Designing a nanobody against CHU large protein

The target is CHU large protein from Geofilum rubicundum.

Target sequence: MGCEDTYTLNEVLKVEQGGEVVFPNAFTPNPEGPSGGRYEYGSPRNTVFYPSTQKGVVEYQLQIFTRWGEIIFESDDVEIGWDGYHNNTLAPQGVYIWRVRYKTADGQVRIKAGDVTLIR

Starting nanobody, numbered sequentially rather than by an antibody scheme: QVQLVESGGGSVQAGGSLRLSCAASGKTDSIFTMGWFRQAPGKEREGVAALDTIFGATYYADSVKGRFTVSLDNAKNTVYLQMNSLKPEDTALYYCAASERFLRRKSFDPSYYYWGQGTQVTVSA

Computed backbone of the complex, before any changes:
């Protein structure tokens, strides 16, 4: 089966890499201590807040805030997320605000914001 | 394309106050950090104060904490630096700065800033 609509593909040959960054709405940190937040293949994903989906990202800036506007975590590395600790202390259960700026290989810059629930 | 125009510099005796202003124009809707850097004669440009344009968080160099206050008037696209208890060591050319990146926690990152032309502040003993 190689019969795709070639003309449609050629008519949309603008190279638009639809990179995407998507975050979960909740996570449950490991209560036994900070981990540093690095993504590891095969690790449980719900103990660290990182993108549940990312594709084609070439620049990345994630920040997480308390509801009072204090920055408690930041990362320029899509593989390093928030482990739920601040100053080596597990953050209180509740809602935190995140914001991300990222660039995809096509040069498009996107800014997203949302919230995440830390569940102990 | 962002243009930054500083004003409010001048000469003052030690212990005095000055207020610097920086009006931003152009494509300001993508500016997430605004602030002030300074350069004394014979020294490298250093960060003074910065402000997140959305959440209002601020960050100050240790040498100015408690004496300087950065603020933003969104209606006028103008950032201010209120400088109190001025010292001769504060003498410098002060630059307004703006960035399309988010304000970093506890650091001044001079990369990716648009710059004004600077306004001179001179503090005499």
């Amino acid at each position: 089966m190689g019969c795709e609509d070639t003309y449609t593909l050629n008519e949309v040959l603008k190279v638009e890499q639809g990179g995407e960054v998507v975050f979960p709405n909740a996570f449950t940190p490991n209560p036994e201590g900070p981990s540093g937040g690095r993504y590891e293949y095969g690790s449980p994903r719900n103990t660290v807040f990182y993108p549940s989906t990312q594709k084609g990202v070439v620049e990345y800036q994630l920040q997480i805030f308390t509801r009072w506007g204090e920055i408690i975590f930041e990362s320029d590395d899509v593989e390093i997320g928030w482990d739920g600790y601040h100053n080596n202390t597990l953050a209180p259960q509740g809602v935190y605000i995140w914001r991300v700026r990222y660039k995809t290989a096509d040069g498009q810059v996107r800014i997203k914001a949302g919230d995440v629930t830390l569940i102990r | 394309q962002v243009q930054l125009v500083e004003s409010g510099g001048g000469s003052v005796q030690a212990g005095g106050s000055l207020r610097l202003s920086c009006a931003a124009s152009g494509k300001t809707d993508s500016i997430f950090t605004m602030g002030w850097f300074r350069q004394a004669p014979g020294k490298e440009r250093e960060g003074v104060a910065a402000l997140d344009t959305i959440f209002g968080a601020t960050y100050y160099a240790d040498s100015v904490k408690g004496r300087f206050t950065v603020s933003l008037d969104n209606a006028k696209n103008t950032v201010y630096l209120q400088m109190n208890s001025l010292k001769p060591e504060d003498t410098a050319l002060y630059y307004c700065a703006a960035s399309e990146r988010f304000l970093r926690r506890k650091s001044f990152d001079p990369s990716y800033y648009y710059w004004g032309q600077g306004t001179q502040v001179t503090v005499s003993a």

Every structure and outcome here is a computed prediction, and none has been measured in a lab.

The first mutant changes the binder from F to Y at position 32, R to K at 101 and F to L at 102. It scores below its parent, the starting design. Y32 still rests on target I111, but K101 loses the salt bridge to target E59. L102 keeps a backbone hydrogen bond to target Q61 yet no longer reaches target V100 and I111. Either loss could matter.

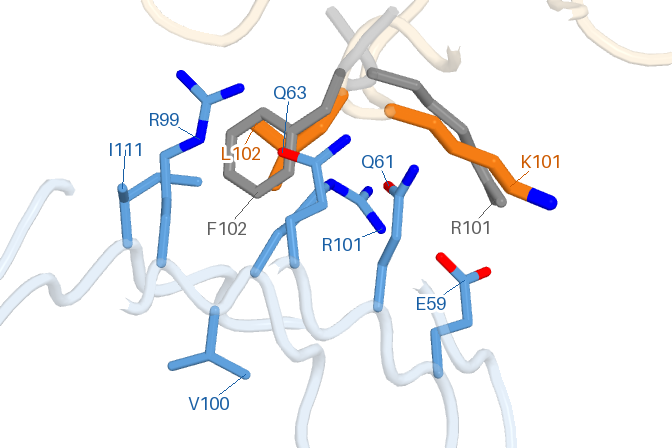
F to L at 102 and R to K at 101, with old side chains gray, new ones orange, and target residues including E59, V100 and I111 blue. The close-ups each come from a single predicted structure, whose polar contacts are dashed; the text goes by what most predictions agree on, which may be fewer bonds.

With I to W at position 54, E to Q at 100 and F to D at 102, the binder is predicted to bind far worse. No reliable pose emerges. The parent's F102 lies against target Q61, Q63, R99, V100, R101 and I111, so replacing that ring with a small charged group is a likely cause, though not an isolated one.

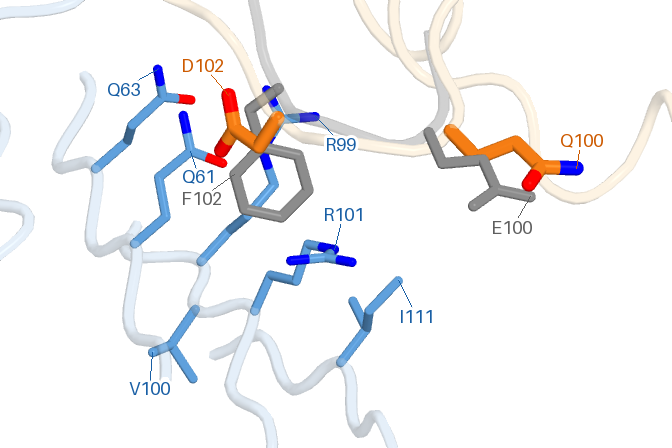
F to D at 102 and E to Q at 100, overlaid on the parent's pose near target Q61, R99 and R101.

A single mutation, R to W at position 101, comes out ahead in the prediction. This CDR3 arginine pairs with target E59 but also sits near the target's own positive R101. Tryptophan gives up the salt bridge and lies against target E59, Q61 and R101, probably gaining from broader packing and less repulsion. This mutant becomes the parent.

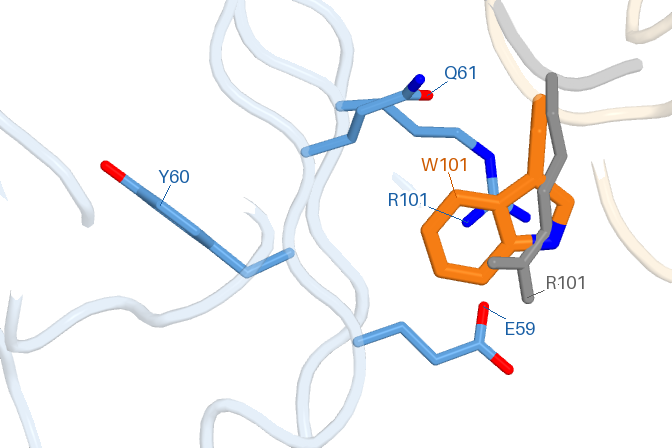
R to W at 101, beside target E59, Q61 and R101.

Changing F to H at position 55, W to Y at 101 and R to K at 104 scores far below the parent. H55 keeps contact with target F65 but loses target R99. Y101 hydrogen bonds to target E59 but leaves target Q61, and K104 loses the salt bridge to target D76. The cost may be spread across these sites.

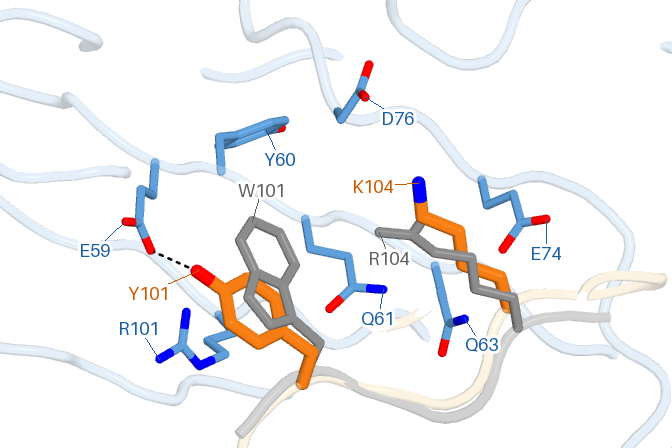
W to Y at 101 and R to K at 104, with target E59, Q61 and D76.

The next mutant, F to D at position 32 with F to V at 55, is predicted to bind worse. D32 trades packing against target I111 for a salt bridge to target R99, while the smaller V55 still touches target F65 and R99. The new charge pair apparently cannot make up for two lost rings.

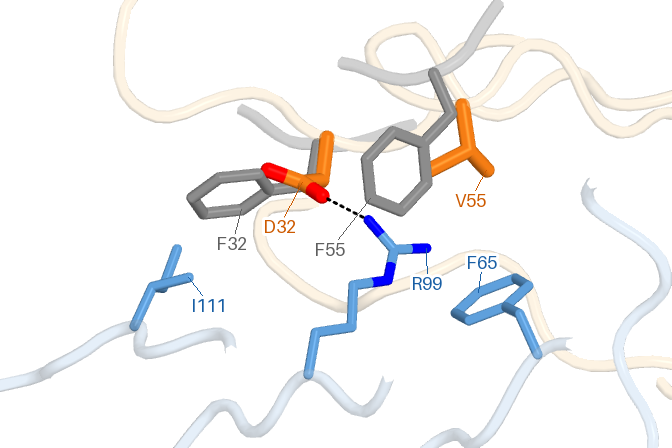
F to V at 55 and F to D at 32, with target F65, R99 and I111.

F to I at position 102 with L to I at 103 falls far behind in the prediction, with no dependable placement. In the parent, these backbones hydrogen bond to Q61 and Q63 on a target strand. Isoleucine branches close to the backbone and may disturb that pairing, besides removing the ring at 102.

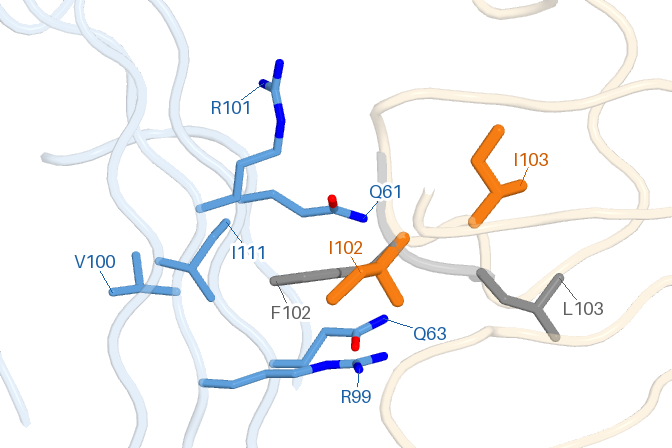
F to I at 102 and L to I at 103, overlaid on the parent's pose near target Q61, Q63 and R99.

F to W at position 32 with I to W at 54 is predicted to bind better. In CDR1, W32 keeps the contact with target I111. In CDR2, where isoleucine only grazes target R99, W54 covers target R99, I111 and A113. That added nonpolar contact is a plausible explanation, although either mutation may contribute. Both carry forward.

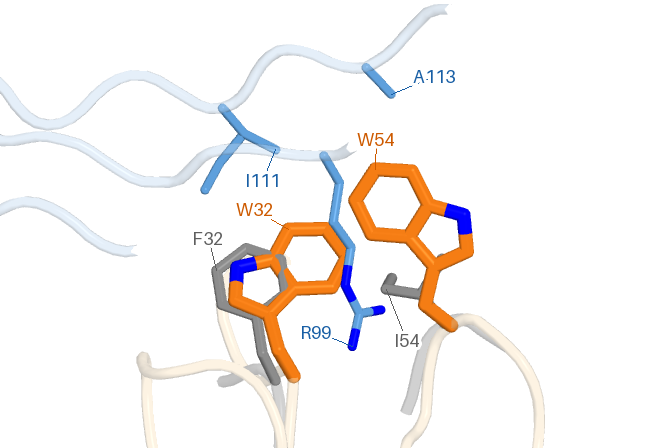
I to W at 54 and F to W at 32, with target R99, I111 and A113.

A mutant with F to Y at position 55, F to P at 102 and R to K at 105 scores far below the new parent. Its pose is too uncertain to read contacts from. Proline removes the ring at 102, lacks a backbone NH and restricts the loop, any of which could upset the fit against target Q61.

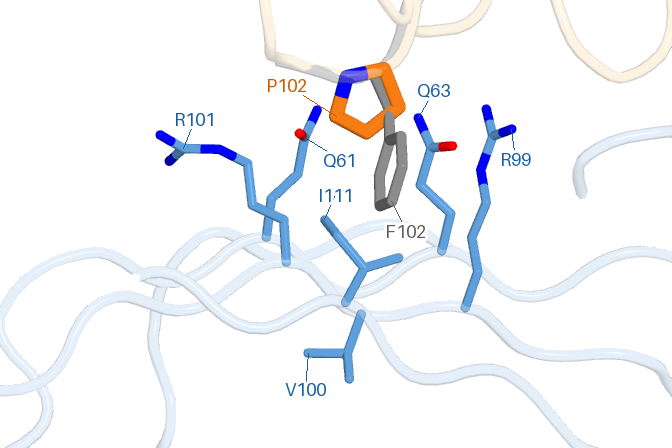
F to P at 102, overlaid on the parent's pose near target Q61, R99 and I111.

Combining F to I at position 102, R to N at 104 and R to E at 105 gives far worse predicted binding, again without a settled pose. The parent's R104 and R105 form salt bridges with target D76 and E74. Losing both positive charges and bringing an acid toward this acidic patch probably compounds the loss of F102.

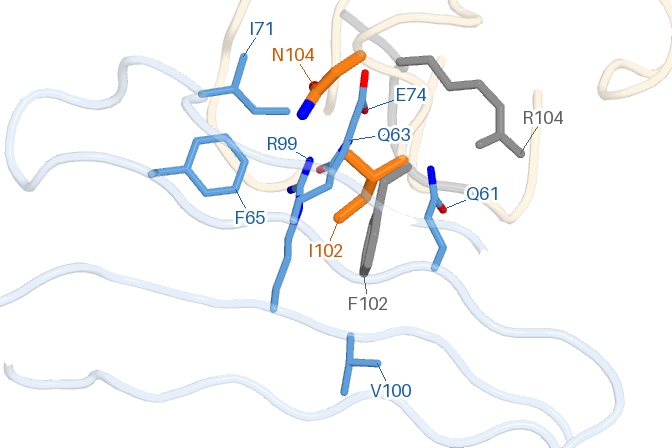
F to I at 102 and R to N at 104, overlaid on the parent's pose near target Q61, Q63 and E74.

A to G at position 57, R to K at 105 and K to D at 106 together score above the parent. Position 105 moves its salt bridge from target E74 to E70 and adds a hydrogen bond to the backbone of target I71. Binder F55 also gains contact with target I97. Positions 57 and 106 make no lasting target contact before or after, but might influence loop shape. All three mutations join the parent.

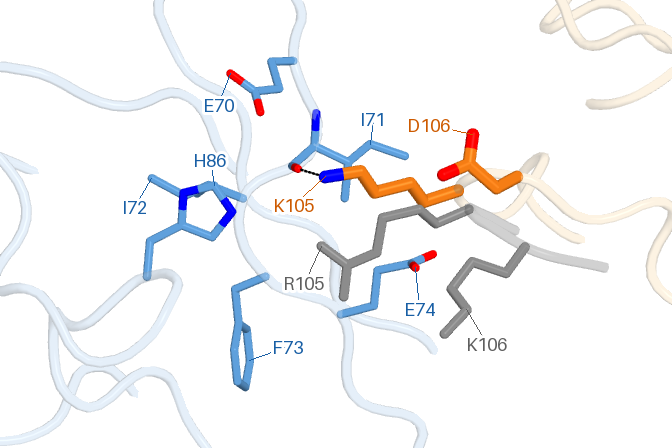
R to K at 105 and K to D at 106, with target E70, I71 and E74.

W to L at position 32, W to I at 54 and K to R at 105 come out behind in the prediction. L32 touches target R101 and I111, but I54 only brushes target R99, and binder F55 loses target I97. R105 makes the same contacts as lysine, so lost CDR2 packing seems the likelier cause.

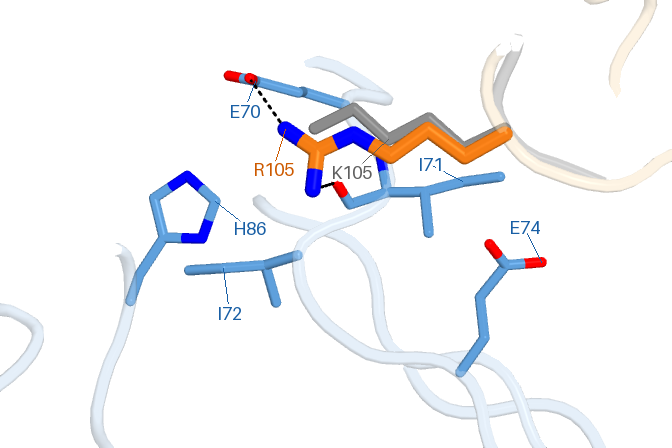
K to R at 105, with target E70, I71 and E74.

E to D at position 100 scores about level with the parent. Both acids form a salt bridge and a backbone hydrogen bond with target R101, suggesting that either length fits. Binder F55 loses target I97 here too, at no evident cost. The parent keeps E100.

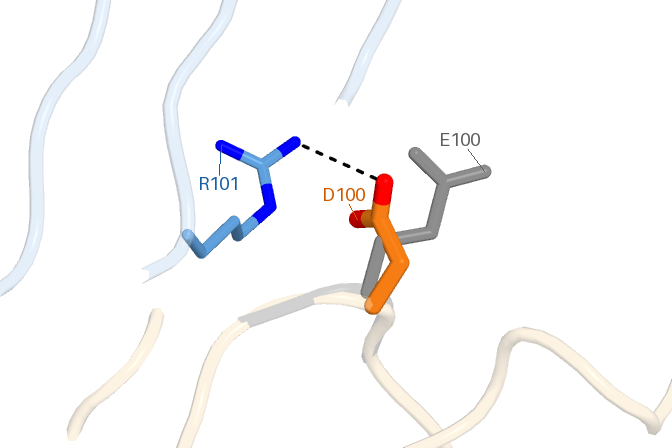
E to D at 100, beside target R101.

With L to G at position 103 and R to E at 104, the mutant is predicted to bind far worse and cannot be placed reliably. Glycine may loosen the backbone that pairs with target Q63, while glutamate would face target D76 with a like charge.

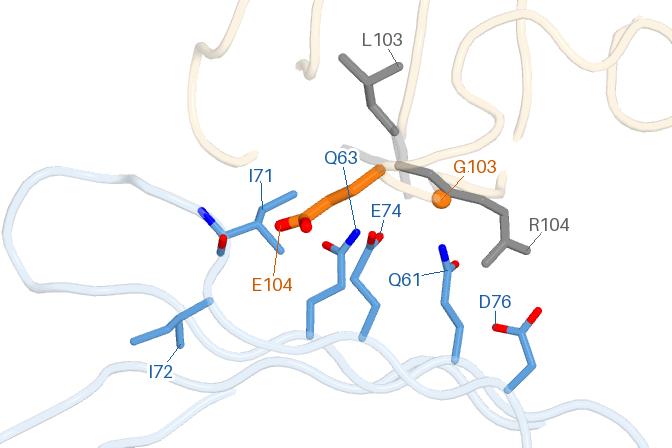
R to E at 104 and L to G at 103, overlaid on the parent's pose near target Q63, E74 and D76.

W to L at position 54, on its own, scores below the parent. Leucine scarcely reaches target R99 and loses target I111 and A113. This isolates the value of W54 and suggests that the site needs a large side chain as well as a nonpolar one.

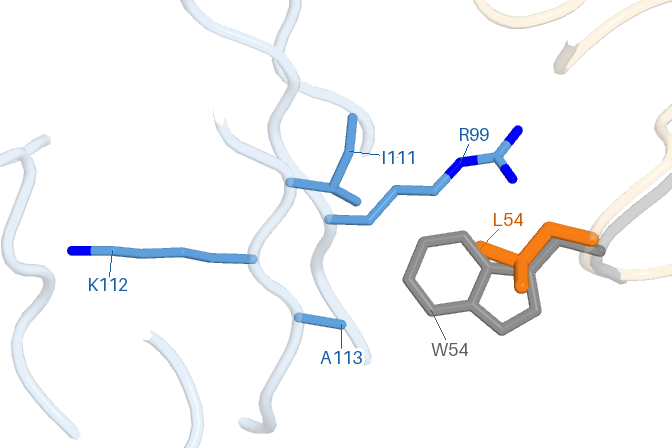
W to L at 54, with target R99, I111 and A113.

F to V at position 55, W to R at 101 and L to I at 103 land far behind in the prediction. V55 makes only glancing contact with target F65 and R99. The restored arginine pairs with target E59 but again sits close to target R101. I103 keeps its backbone bond to target Q63, so isoleucine need not break that pairing. Binder E100 and K105 lose their salt bridges, suggesting a wider disturbance.

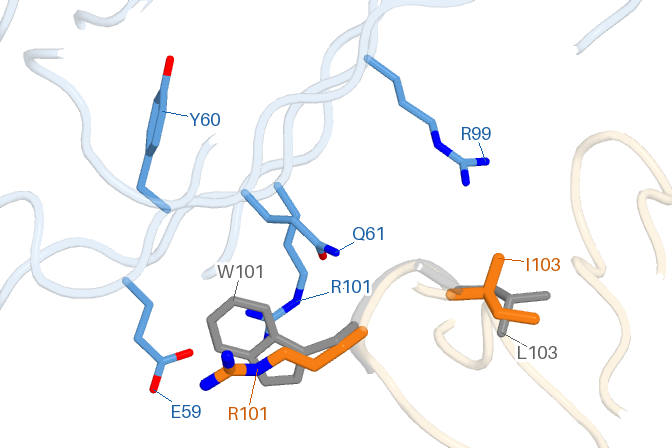
W to R at 101 and L to I at 103, with target E59, Q61 and R101.

F to L at position 55, E to R at 100 and L to M at 103 give worse predicted binding. L55 loses target I97, while M103 keeps its backbone bond. R100 gains a salt bridge to target E59 but now meets target R101 with a like charge. Binder K105 also loses its bonds to target E70 and I71, leaving several possible causes.

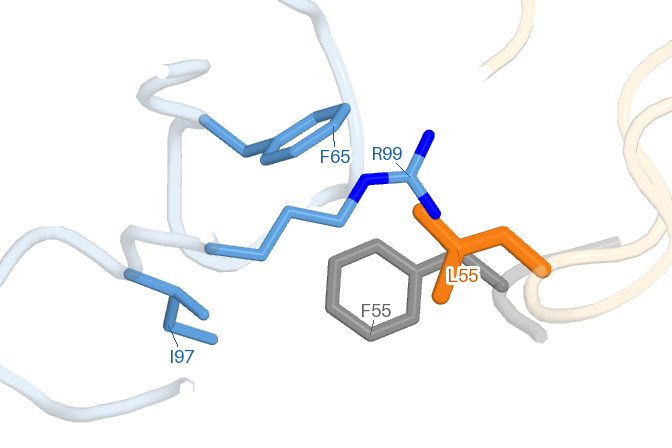
F to L at 55, with target F65, I97 and R99.

The best design is therefore the tenth mutant, which differs from the start by W32, W54, G57, W101, K105 and D106. It is predicted to bind far better than the starting nanobody, with a confidently modelled interface.

Final sequence: QVQLVESGGGSVQAGGSLRLSCAASGKTDSIWTMGWFRQAPGKEREGVAALDTWFGGTYYADSVKGRFTVSLDNAKNTVYLQMNSLKPEDTALYYCAASEWFLRKDSFDPSYYYWGQGTQVTVSA

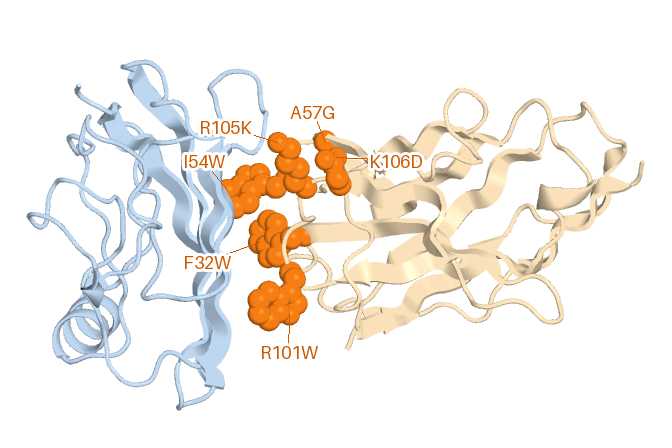
The whole final complex, with the target pale blue, the binder pale orange and side chains that differ from the start as orange spheres.

The predictions favor a binder whose CDR3 backbone hydrogen bonds to the target's strands, with F102 packed across the surface around target Q61, R99 and I111. Aromatic side chains are favored around it: W101 against target E59, Q61 and R101, W54 over target R99, I111 and A113, F55 on target F65, and W32 on target I111. Of these, only W101 and W54 are supported by single mutations.

The favored charges complement the target's. Binder D52 meets target R99, either acid at 100 meets target R101, binder R104 meets target D76, and lysine or arginine at 105 meets target E70. The predictions disfavor a smaller aliphatic residue at 54 and a positive charge near target R101. Every mutant that replaces binder F55, F102, L103 or R104 also falls behind, so these are best kept, although none is tested alone.